# Shaping an antibody interface against THC_0056

The target was the UPF0235 protein THC_0056 from Thermodesulfobacteriota, possibly one domain of it: MLLKVKVKPSSGRDEILVFKEPDYMEISLRAKPENNEANLALCKFLARVFEKSVDAIKIIQGKTSKRKVLSIEGLTEAELKERFSR

The starting binder was an antibody Fv: VH: QVQLQESGAELMKPGASVKLSCKTSGYTFTSYYMEWLKQRPGHGLEWVGEIDPYDGYTKYNEKFKGRATFTADTSSNMAYMQLSSLTTEDSAIYYCARRSLYGYGGFDYWGQGTSVTVSS VL: DIVMTQSPSSLSVSAGEKVTLSCKSSQSLLNSGNKKNYLAWYQQKPGQAPKLLIYGASIRQSGVPDRFTGSGSGTDFTLTISSVQAEDLAVYYCQNYYSSPYTFGAGTKLELK

Predicted structure:
């Protein structure tokens, strides 16, 4: 599925700040925005959250922006709602 | 079932080091932060610090001035806290607790606590 | 550091009574992004580890009875027990987990008459 993400880099923790149905998250990361560190950290973080390989996570839009769109193989909107809307 | 099982009571001398363990089961160890806490009788609860078992990132309460060291072994689902240069003020019950990656979640599961007694 | 102030320090009540515990933080615990307060309440019975009751100031942890209610926002928070039962004999702690160091109040000891 496609997931829309707003990234807050250089934060104190890696965490999901906000989930809005069906397909939006705000995520804080410890990684700095420089040298694509935040992009790598984002993919690793989502891989651990969704229990997928990092290869299943691709940034398809917004590689240089805080607002990104990611393709996540094997994730569904129903799974997001079940895990994060409660 | 989520469980955090801590190591047994420790009797220590001043100046020694102690290593406490927290064995986890019933959840994915690398998907939660591990928190460490200290409770002295009559002094309530103090946060010692945290480790992210996924990448080993640590953050410490400054009150422990580099005397506390956290490690995690993902092959055994074990978290560890080492506390060095012990004094009688380190006599306390120490807890491990987990914290969700979903940021507003609290410390939802705790170990039973490990008693550390430091006396001359 | 965020200072957490709890009142009263102790409280003695009869079973079935409503109790209200206060917790105040020296700084706002409200995250503007998710509109949640990073305030938790814990119950600690004698000889046991703390047990999470309430997180996000107002959300009951799974398995916590409906008689426990968290409320408040910003710097002022309340734990209410609508009808105290014998098993509620404990010390209750509030906690800041908004920013490190994560700090706890001194606790409120609930006793039954």
């Amino acid at each position: 599925m496609l997931l829309k993400v707003k990234v807050k880099p250089s934060s104190g923790r890696d965490e999901i700040l906000v989930f809005k149905e069906p397909d939006y998250m705000e995520i804080s990361l410890r990684a700095k925005p420089e040298n694509n560190e935040a992009n790598l950290a984002l993919c690793k973080f989502l891989a651990r959250v969704f229990e997928k390989s990092v290869d299943a996570i691709k940034i398809i839009q917004g590689k240089t922006s805080k607002r990104k769109v990611l393709s996540i193989e094997g994730l569904t909107e129903a799974e997001l709602k079940e895990r994060f809307s409660r | 079932q989520v469980q955090l099982q801590e190591s047994g009571a420790e009797l220590m001398k001043p100046g020694a080091s102690v290593k406490l363990s927290c064995k986890t089961s019933g959840y994915t160890f690398t998907s939660y932060y591990m928190e460490w806490l200290k409770q002295r009788p009559g002094h309530g609860l103090e946060w010692v610090g945290e480790i992210d078992p996924y990448d080993g990132y640590t953050k410490y309460n400054e009150k422990f001035k580099g005397r506390a060291t956290f490690t995690a072994d993902t092959s055994s689902n074990m978290a560890y806290m080492q506390l060095s240069s012990l004094t009688t003020e380190d006599s306390a019950i120490y807890y491990c607790a987990r914290r969700s990656l979903y940021g507003y979640g609290g410390f939802d599961y705790w170990g039973q606590g490990t008693s550390v007694t430091v006396s001359s | 550091d965020i200072v957490m102030t709890q009142s009263p320090s102790s409280l003695s009540v009869s079973a079935g009574e409503k109790v209200t515990l206060s917790c105040k933080s020296s700084q706002s615990l409200l995250n503007s992004g998710n509109k949640k307060n990073y305030l938790a309440w814990y119950q600690q019975k004698p000889g046991q580890a703390p047990k999470l009751l309430i997180y996000g100031a107002s959300i009951r942890q799974s398995g916590v009875p409906d008689r426990f209610t968290g409320s408040g926002s910003g710097t002022d928070f309340t734990l209410t027990i609508s009808s105290v039962q014998a098993e509620d004999l404990a010390v209750y702690y509030c906690q800041n987990y908004y920013s490190s160091p994560y700090t706890f109040g001194a606790g409120t000891k609930l006793e039954l008459k």

The site included a strand from Glu15 to Lys20, loop residues Arg13, Asp14 and Arg30, and helical residues Phe45, Arg48, Val49, Arg83 and Phe84. Antibody residues carry H: (heavy) or L: (light) and are numbered sequentially along each chain; unprefixed residues belong to the target.

All structures and outcomes here were computed, not measured in an assay. Each variant was built on and compared with the reference, the best design up to that point.

## The heavy-chain loops and their light-chain neighbours

The first variant combined H:Y33F in CDR-H1 with H:Y54F in CDR-H2 and was predicted to bind far worse. H:Tyr33 had hydrogen-bonded to the backbone of Asp14, while H:Tyr54 lay against Arg48. Both swaps kept the ring and removed its hydroxyl, but the variant could not be placed reliably on the target, so the cause remained unclear.

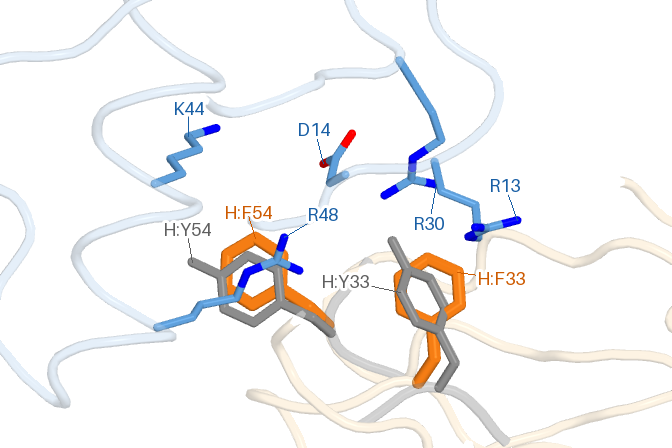
H:Y33F and H:Y54F near Arg13, Asp14 and Arg48, with old side chains gray, new ones orange and target residues blue. Dashes in these pictures mark polar contacts in a single prediction; only those that persist from model to model count as bonds in the text.

With H:D55F, in CDR-H2, the antibody was less likely to bind, by the model. The aspartate had formed a salt bridge with Arg30; the phenylalanine rested against Lys44 instead. A bulky, nonpolar ring probably suited this charged patch poorly.

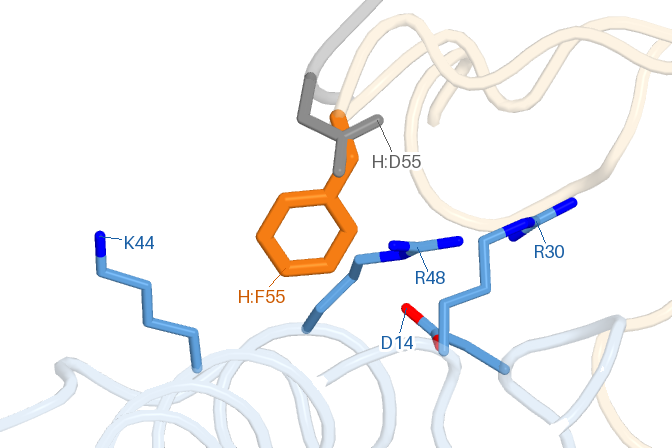
H:D55F with Asp14, Arg30, Lys44 and Arg48.

Pairing H:G103D in CDR-H3 with L:Y98F in CDR-L3 made predicted binding much worse. H:Gly103 had shared a backbone hydrogen bond with Ile16, whereas L:Tyr98 had no consistent contact. No dependable pose emerged. An aspartate might have crowded the strand or repelled nearby Glu15, though neither swap was tried alone.

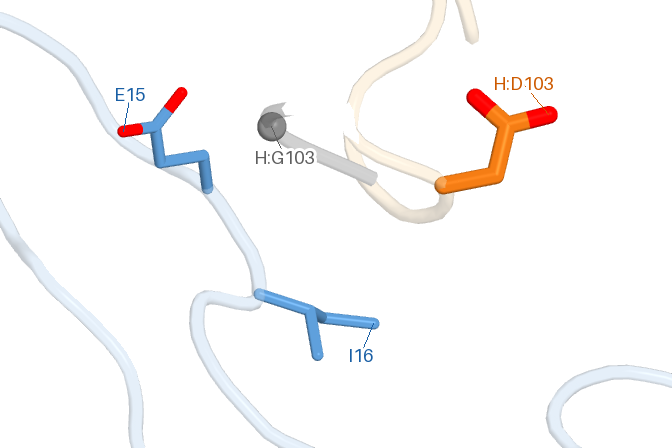
H:G103D beside Glu15 and Ile16, with the variant laid onto the earlier design's pose.

H:Y57N with H:R99F was also far less likely to bind, by the model. H:Tyr57, in CDR-H2, had leaned on Arg30, and H:Arg99, in CDR-H3, had touched Arg13 despite their shared positive charge. Removing a like-charge pair can help, but here the binding pose became uncertain and neither swap could be singled out.

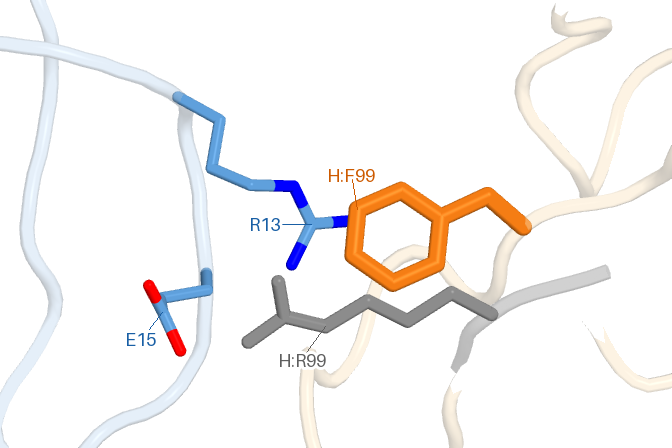
H:R99F near Arg13 and Glu15.

## CDR-H3 against the helices

The next variant, H:L101F with H:G105Y, was predicted to bind far better. H:Phe101 kept the leucine's backbone hydrogen bond to Ile16 and its packing against Phe45, Arg48 and Val49. H:Gly105 had made no lasting contact, but the tyrosine reached Arg83, Phe84 and Arg86 and hydrogen-bonded to the backbones of Arg83 and Phe84. The added aromatic surface plausibly outweighed the loss of the bond between H:Gly103 and Ile16. Both swaps entered the reference.

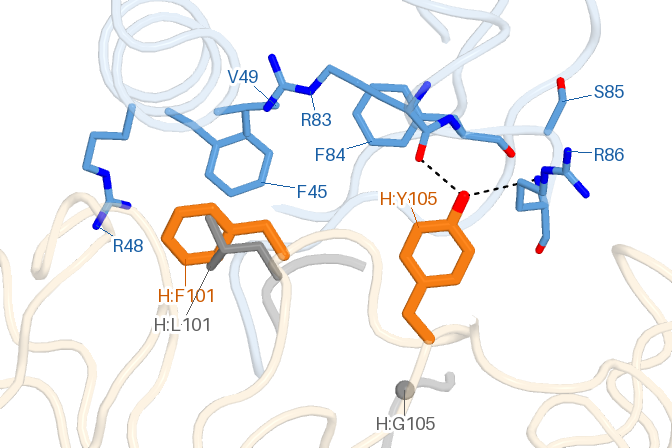
H:L101F and H:G105Y with Phe45, Arg48, Val49, Arg83, Phe84 and Arg86.

## The charged patch around Arg13 and Arg30

H:D55N left predicted binding about the same. The neutral asparagine only grazed Arg30 and Arg48, and both H:Asp55 and H:Asp52 lost their salt bridges to Arg30. However, H:Asp52 no longer sat close to the like-charged Asp14, H:Glu50 met Arg13, and H:Tyr57 met Gly12 and Arg13. These shifts may have cancelled out, and the reference stayed.

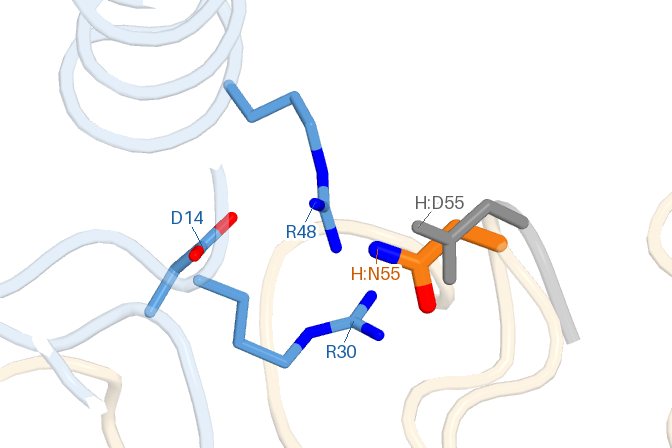
H:D55N with Asp14, Arg30 and Arg48.

H:Y33L with H:Y54G likewise made no real difference to the prediction. H:Leu33 barely reached Arg13 and lacked the tyrosine's bond to Asp14. H:Gly54 hardly touched Arg48, with which H:Phe101 also lost contact. Neither tyrosine was therefore indispensable in this reference, a caution against blaming the first variant simply on missing hydroxyls. The swaps were not kept.

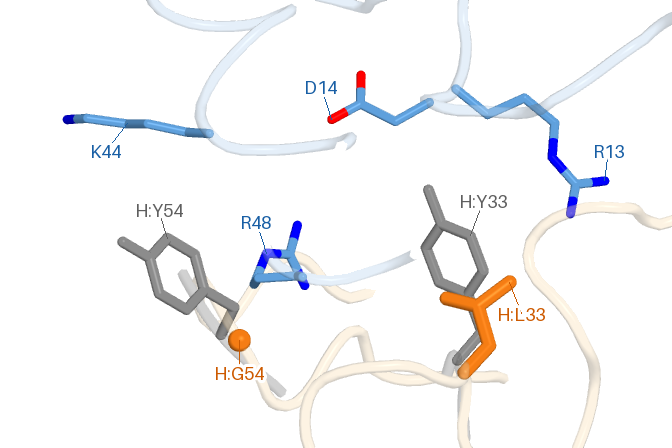
H:Y33L and H:Y54G near Arg13, Asp14, Lys44 and Arg48.

Combining H:R99K with L:K35G, in CDR-L1, made the antibody more likely to bind, by the model. H:Lys99 still placed a positive charge near Arg13, and L:35 made no regular target contact before or after. Elsewhere, H:Glu35 gained a salt bridge to Arg13 and H:Gly103 regained its bond to Ile16, while H:Tyr105 lost hold of Phe84. The slimmer lysine may have let Arg13 settle against the glutamate, but the credit could not be divided. Both swaps were carried forward.

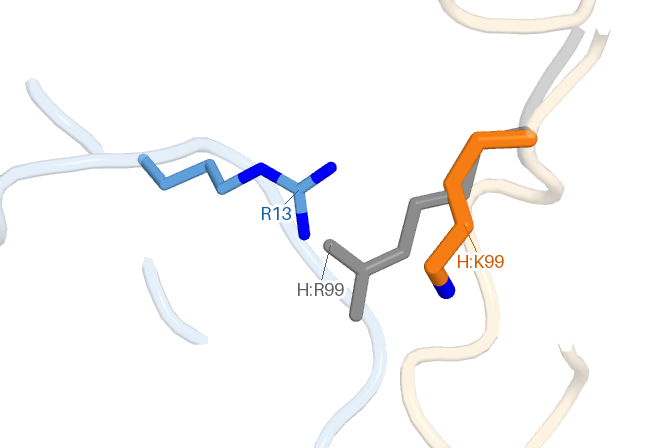
H:R99K beside Arg13.

## The base of CDR-H3 and the surrounding rim

H:G106P was predicted to bind better and joined the reference. Neither glycine nor proline touched the target consistently, yet neighbouring H:Tyr105 recovered its packing against Phe84. Proline restricts backbone motion, so it may have held the loop in a shape that presented the tyrosine well.

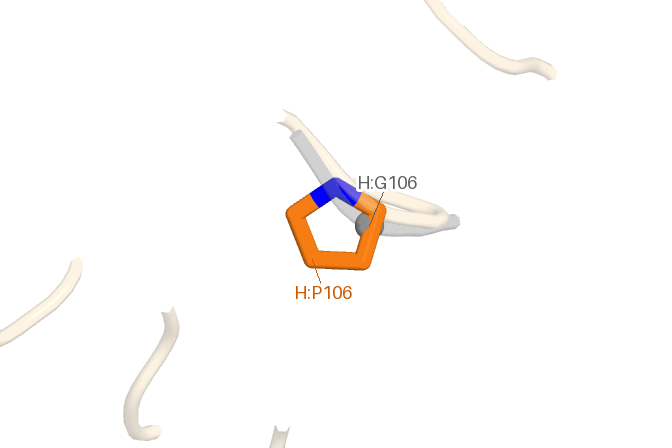
H:G106P, with no target residue close enough to be drawn.

For H:D55Q with L:Y102F, predicted binding was essentially unchanged. H:Gln55 exchanged the Arg30 salt bridge for a hydrogen bond to Asp14. L:Phe102, in CDR-L3, lacked the hydroxyl that had bonded to Arg13 and only brushed it. The salt bridges from H:Glu35 to Arg13 and H:Asp52 to Arg30 also disappeared. The contacts did not explain why so many losses cost so little, and the reference stood.

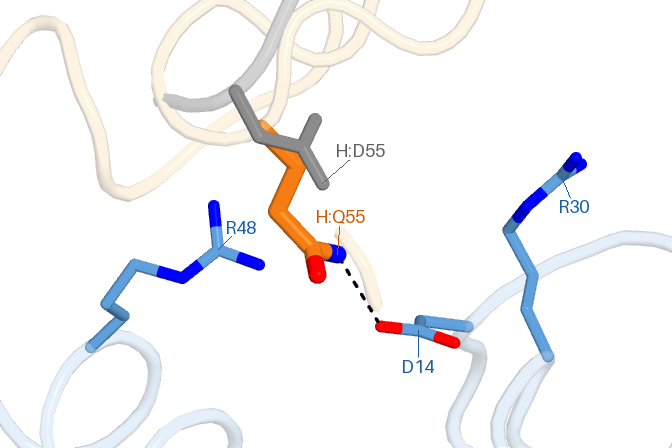
H:D55Q with Asp14, Arg30 and Arg48.

## The faces around Arg48 and Arg83

H:S31M with H:F101R made the antibody far less likely to bind, by the model. H:Ser31, in CDR-H1, had hydrogen-bonded to the backbone of Arg48; methionine lay against Glu51 instead. H:Arg101 kept the phenylalanine's contacts but brought a positive charge next to Arg48, which also lost its hydrogen bond with H:Thr30 and salt bridge with H:Asp52. Repulsion in a largely hydrophobic pocket was a plausible cause, though the methionine may have contributed.

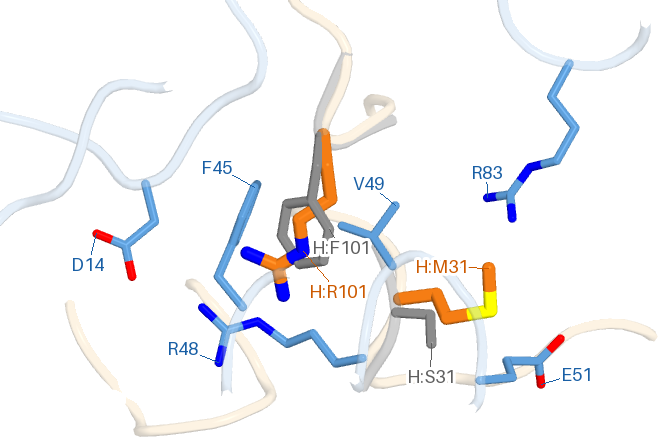
H:F101R and H:S31M with Phe45, Arg48, Val49 and Glu51.

H:Y54W was predicted to bind about as well as the reference and was not adopted. Tryptophan kept the packing against Arg48 and extended it to Lys44. Extra contact with a long, flexible side chain apparently added little here.

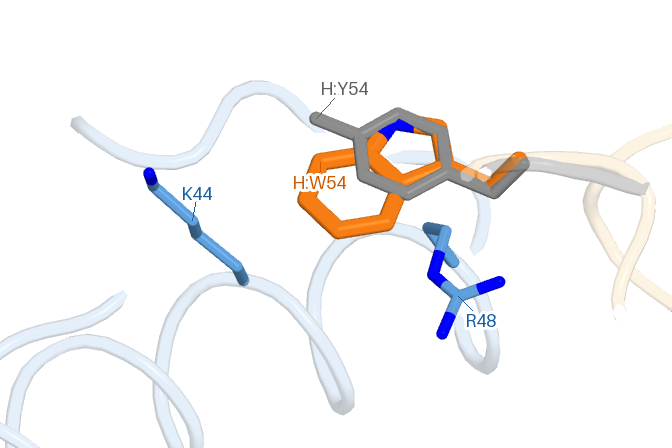
H:Y54W beside Lys44 and Arg48.

Predicted binding was worse for H:F101M with H:Y105E. Methionine retained the Ile16 bond and contact with Phe45 and Val49, but not Arg48. Glutamate replaced the tyrosine's broad packing and backbone bond with a salt bridge to Arg83. H:Ser100 also gained a hydrogen bond to Arg83, while H:Tyr102 lost contact with Phe19. The new polar contacts seemed unable to make up for the two rings.

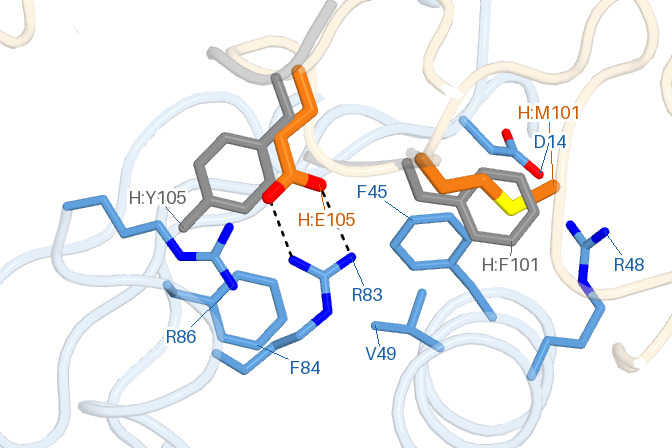
H:F101M and H:Y105E with Phe45, Arg48, Val49, Arg83, Phe84 and Arg86.

The variant carrying H:Y57T and H:F101A was predicted to bind much worse. H:Thr57 still touched Arg30 but lacked the tyrosine's hydrogen bond to the backbone of Gly12. H:Ala101 kept the Ile16 bond but packed only against Phe45, and L:Tyr38 picked up a bond to the backbone of Leu17. An underfilled pocket probably mattered, although H:Y57T could have shared the responsibility.

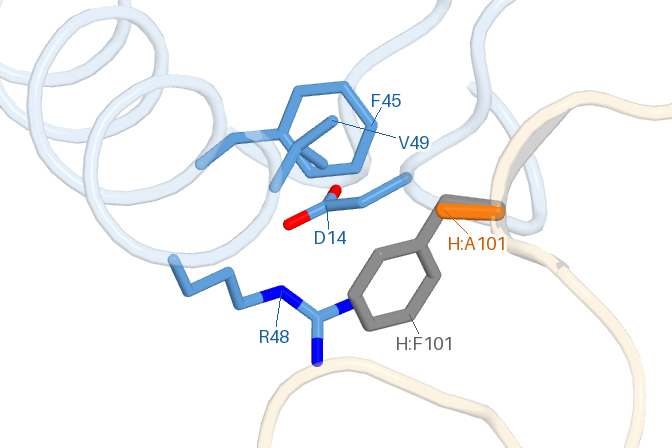
H:F101A with Phe45, Arg48 and Val49.

H:Y105L alone left the antibody less likely to bind, by the model. Tyrosine had spanned Arg83, Phe84 and Arg86 and bonded to the backbone of Arg83; leucine scarcely reached Arg83. This suggested that hydrophobicity was not enough without the tyrosine's reach, flat ring or hydroxyl.

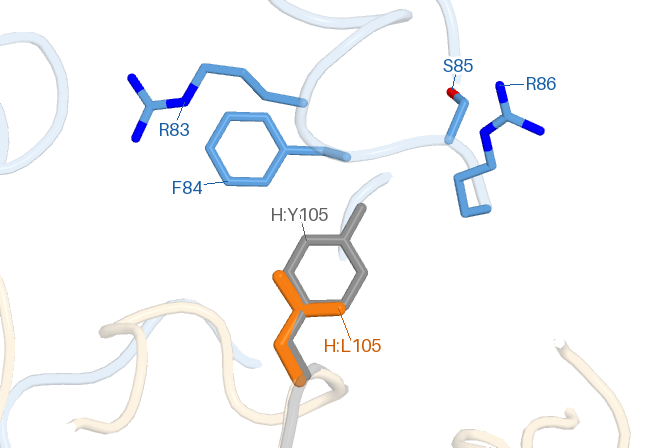
H:Y105L with Arg83, Phe84 and Arg86.

## What the target favoured

The best design carried H:R99K, H:L101F, H:G105Y, H:G106P and L:K35G, and was predicted to bind far better than the start, with a confidently modelled interface: VH: QVQLQESGAELMKPGASVKLSCKTSGYTFTSYYMEWLKQRPGHGLEWVGEIDPYDGYTKYNEKFKGRATFTADTSSNMAYMQLSSLTTEDSAIYYCARKSFYGYYPFDYWGQGTSVTVSS VL: DIVMTQSPSSLSVSAGEKVTLSCKSSQSLLNSGNGKNYLAWYQQKPGQAPKLLIYGASIRQSGVPDRFTGSGSGTDFTLTISSVQAEDLAVYYCQNYYSSPYTFGAGTKLELK

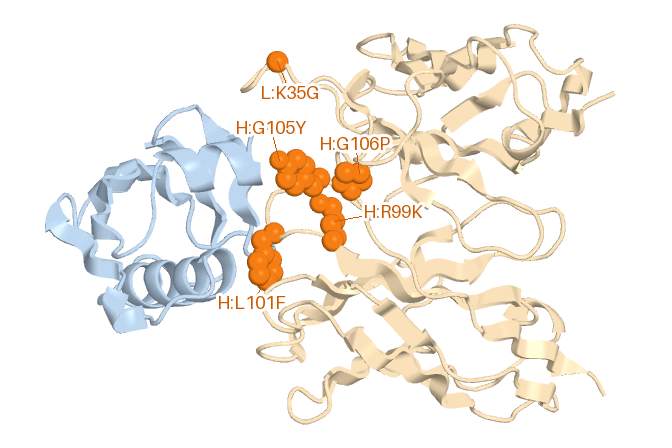
The final complex, with the target pale blue, the binder pale orange and side chains that differ from the start as orange spheres.

The predictions favoured an interface centred on CDR-H3. At H:101 they preferred a large, uncharged ring against Phe45, Arg48 and Val49, although every swap there came with a second change. At H:105 they preferred tyrosine across Arg83, Phe84 and Arg86, with proline at H:106 perhaps steadying it. H:Tyr102 covered Ile16, Phe19 and Phe84, while the backbones of H:Phe101 and H:Gly103 bonded to Ile16.

Around this core, acidic residues met the target's arginines: H:Glu35 and H:Glu50 at Arg13, H:Asp52 at Arg30 and Arg48, and H:Asp55 at Arg30. Lysine at H:99 was favoured together with glycine at L:35. The rim was more forgiving, accepting polar amides at H:55 and side chains of very different sizes at H:54.

The predictions argued most directly against phenylalanine at H:55 and leucine at H:105. With less certainty, because the swaps were paired, they also discouraged a small, flexible or positive side chain at H:101, an acid at H:103 or H:105, phenylalanine at H:99, and loss of the ring at H:57.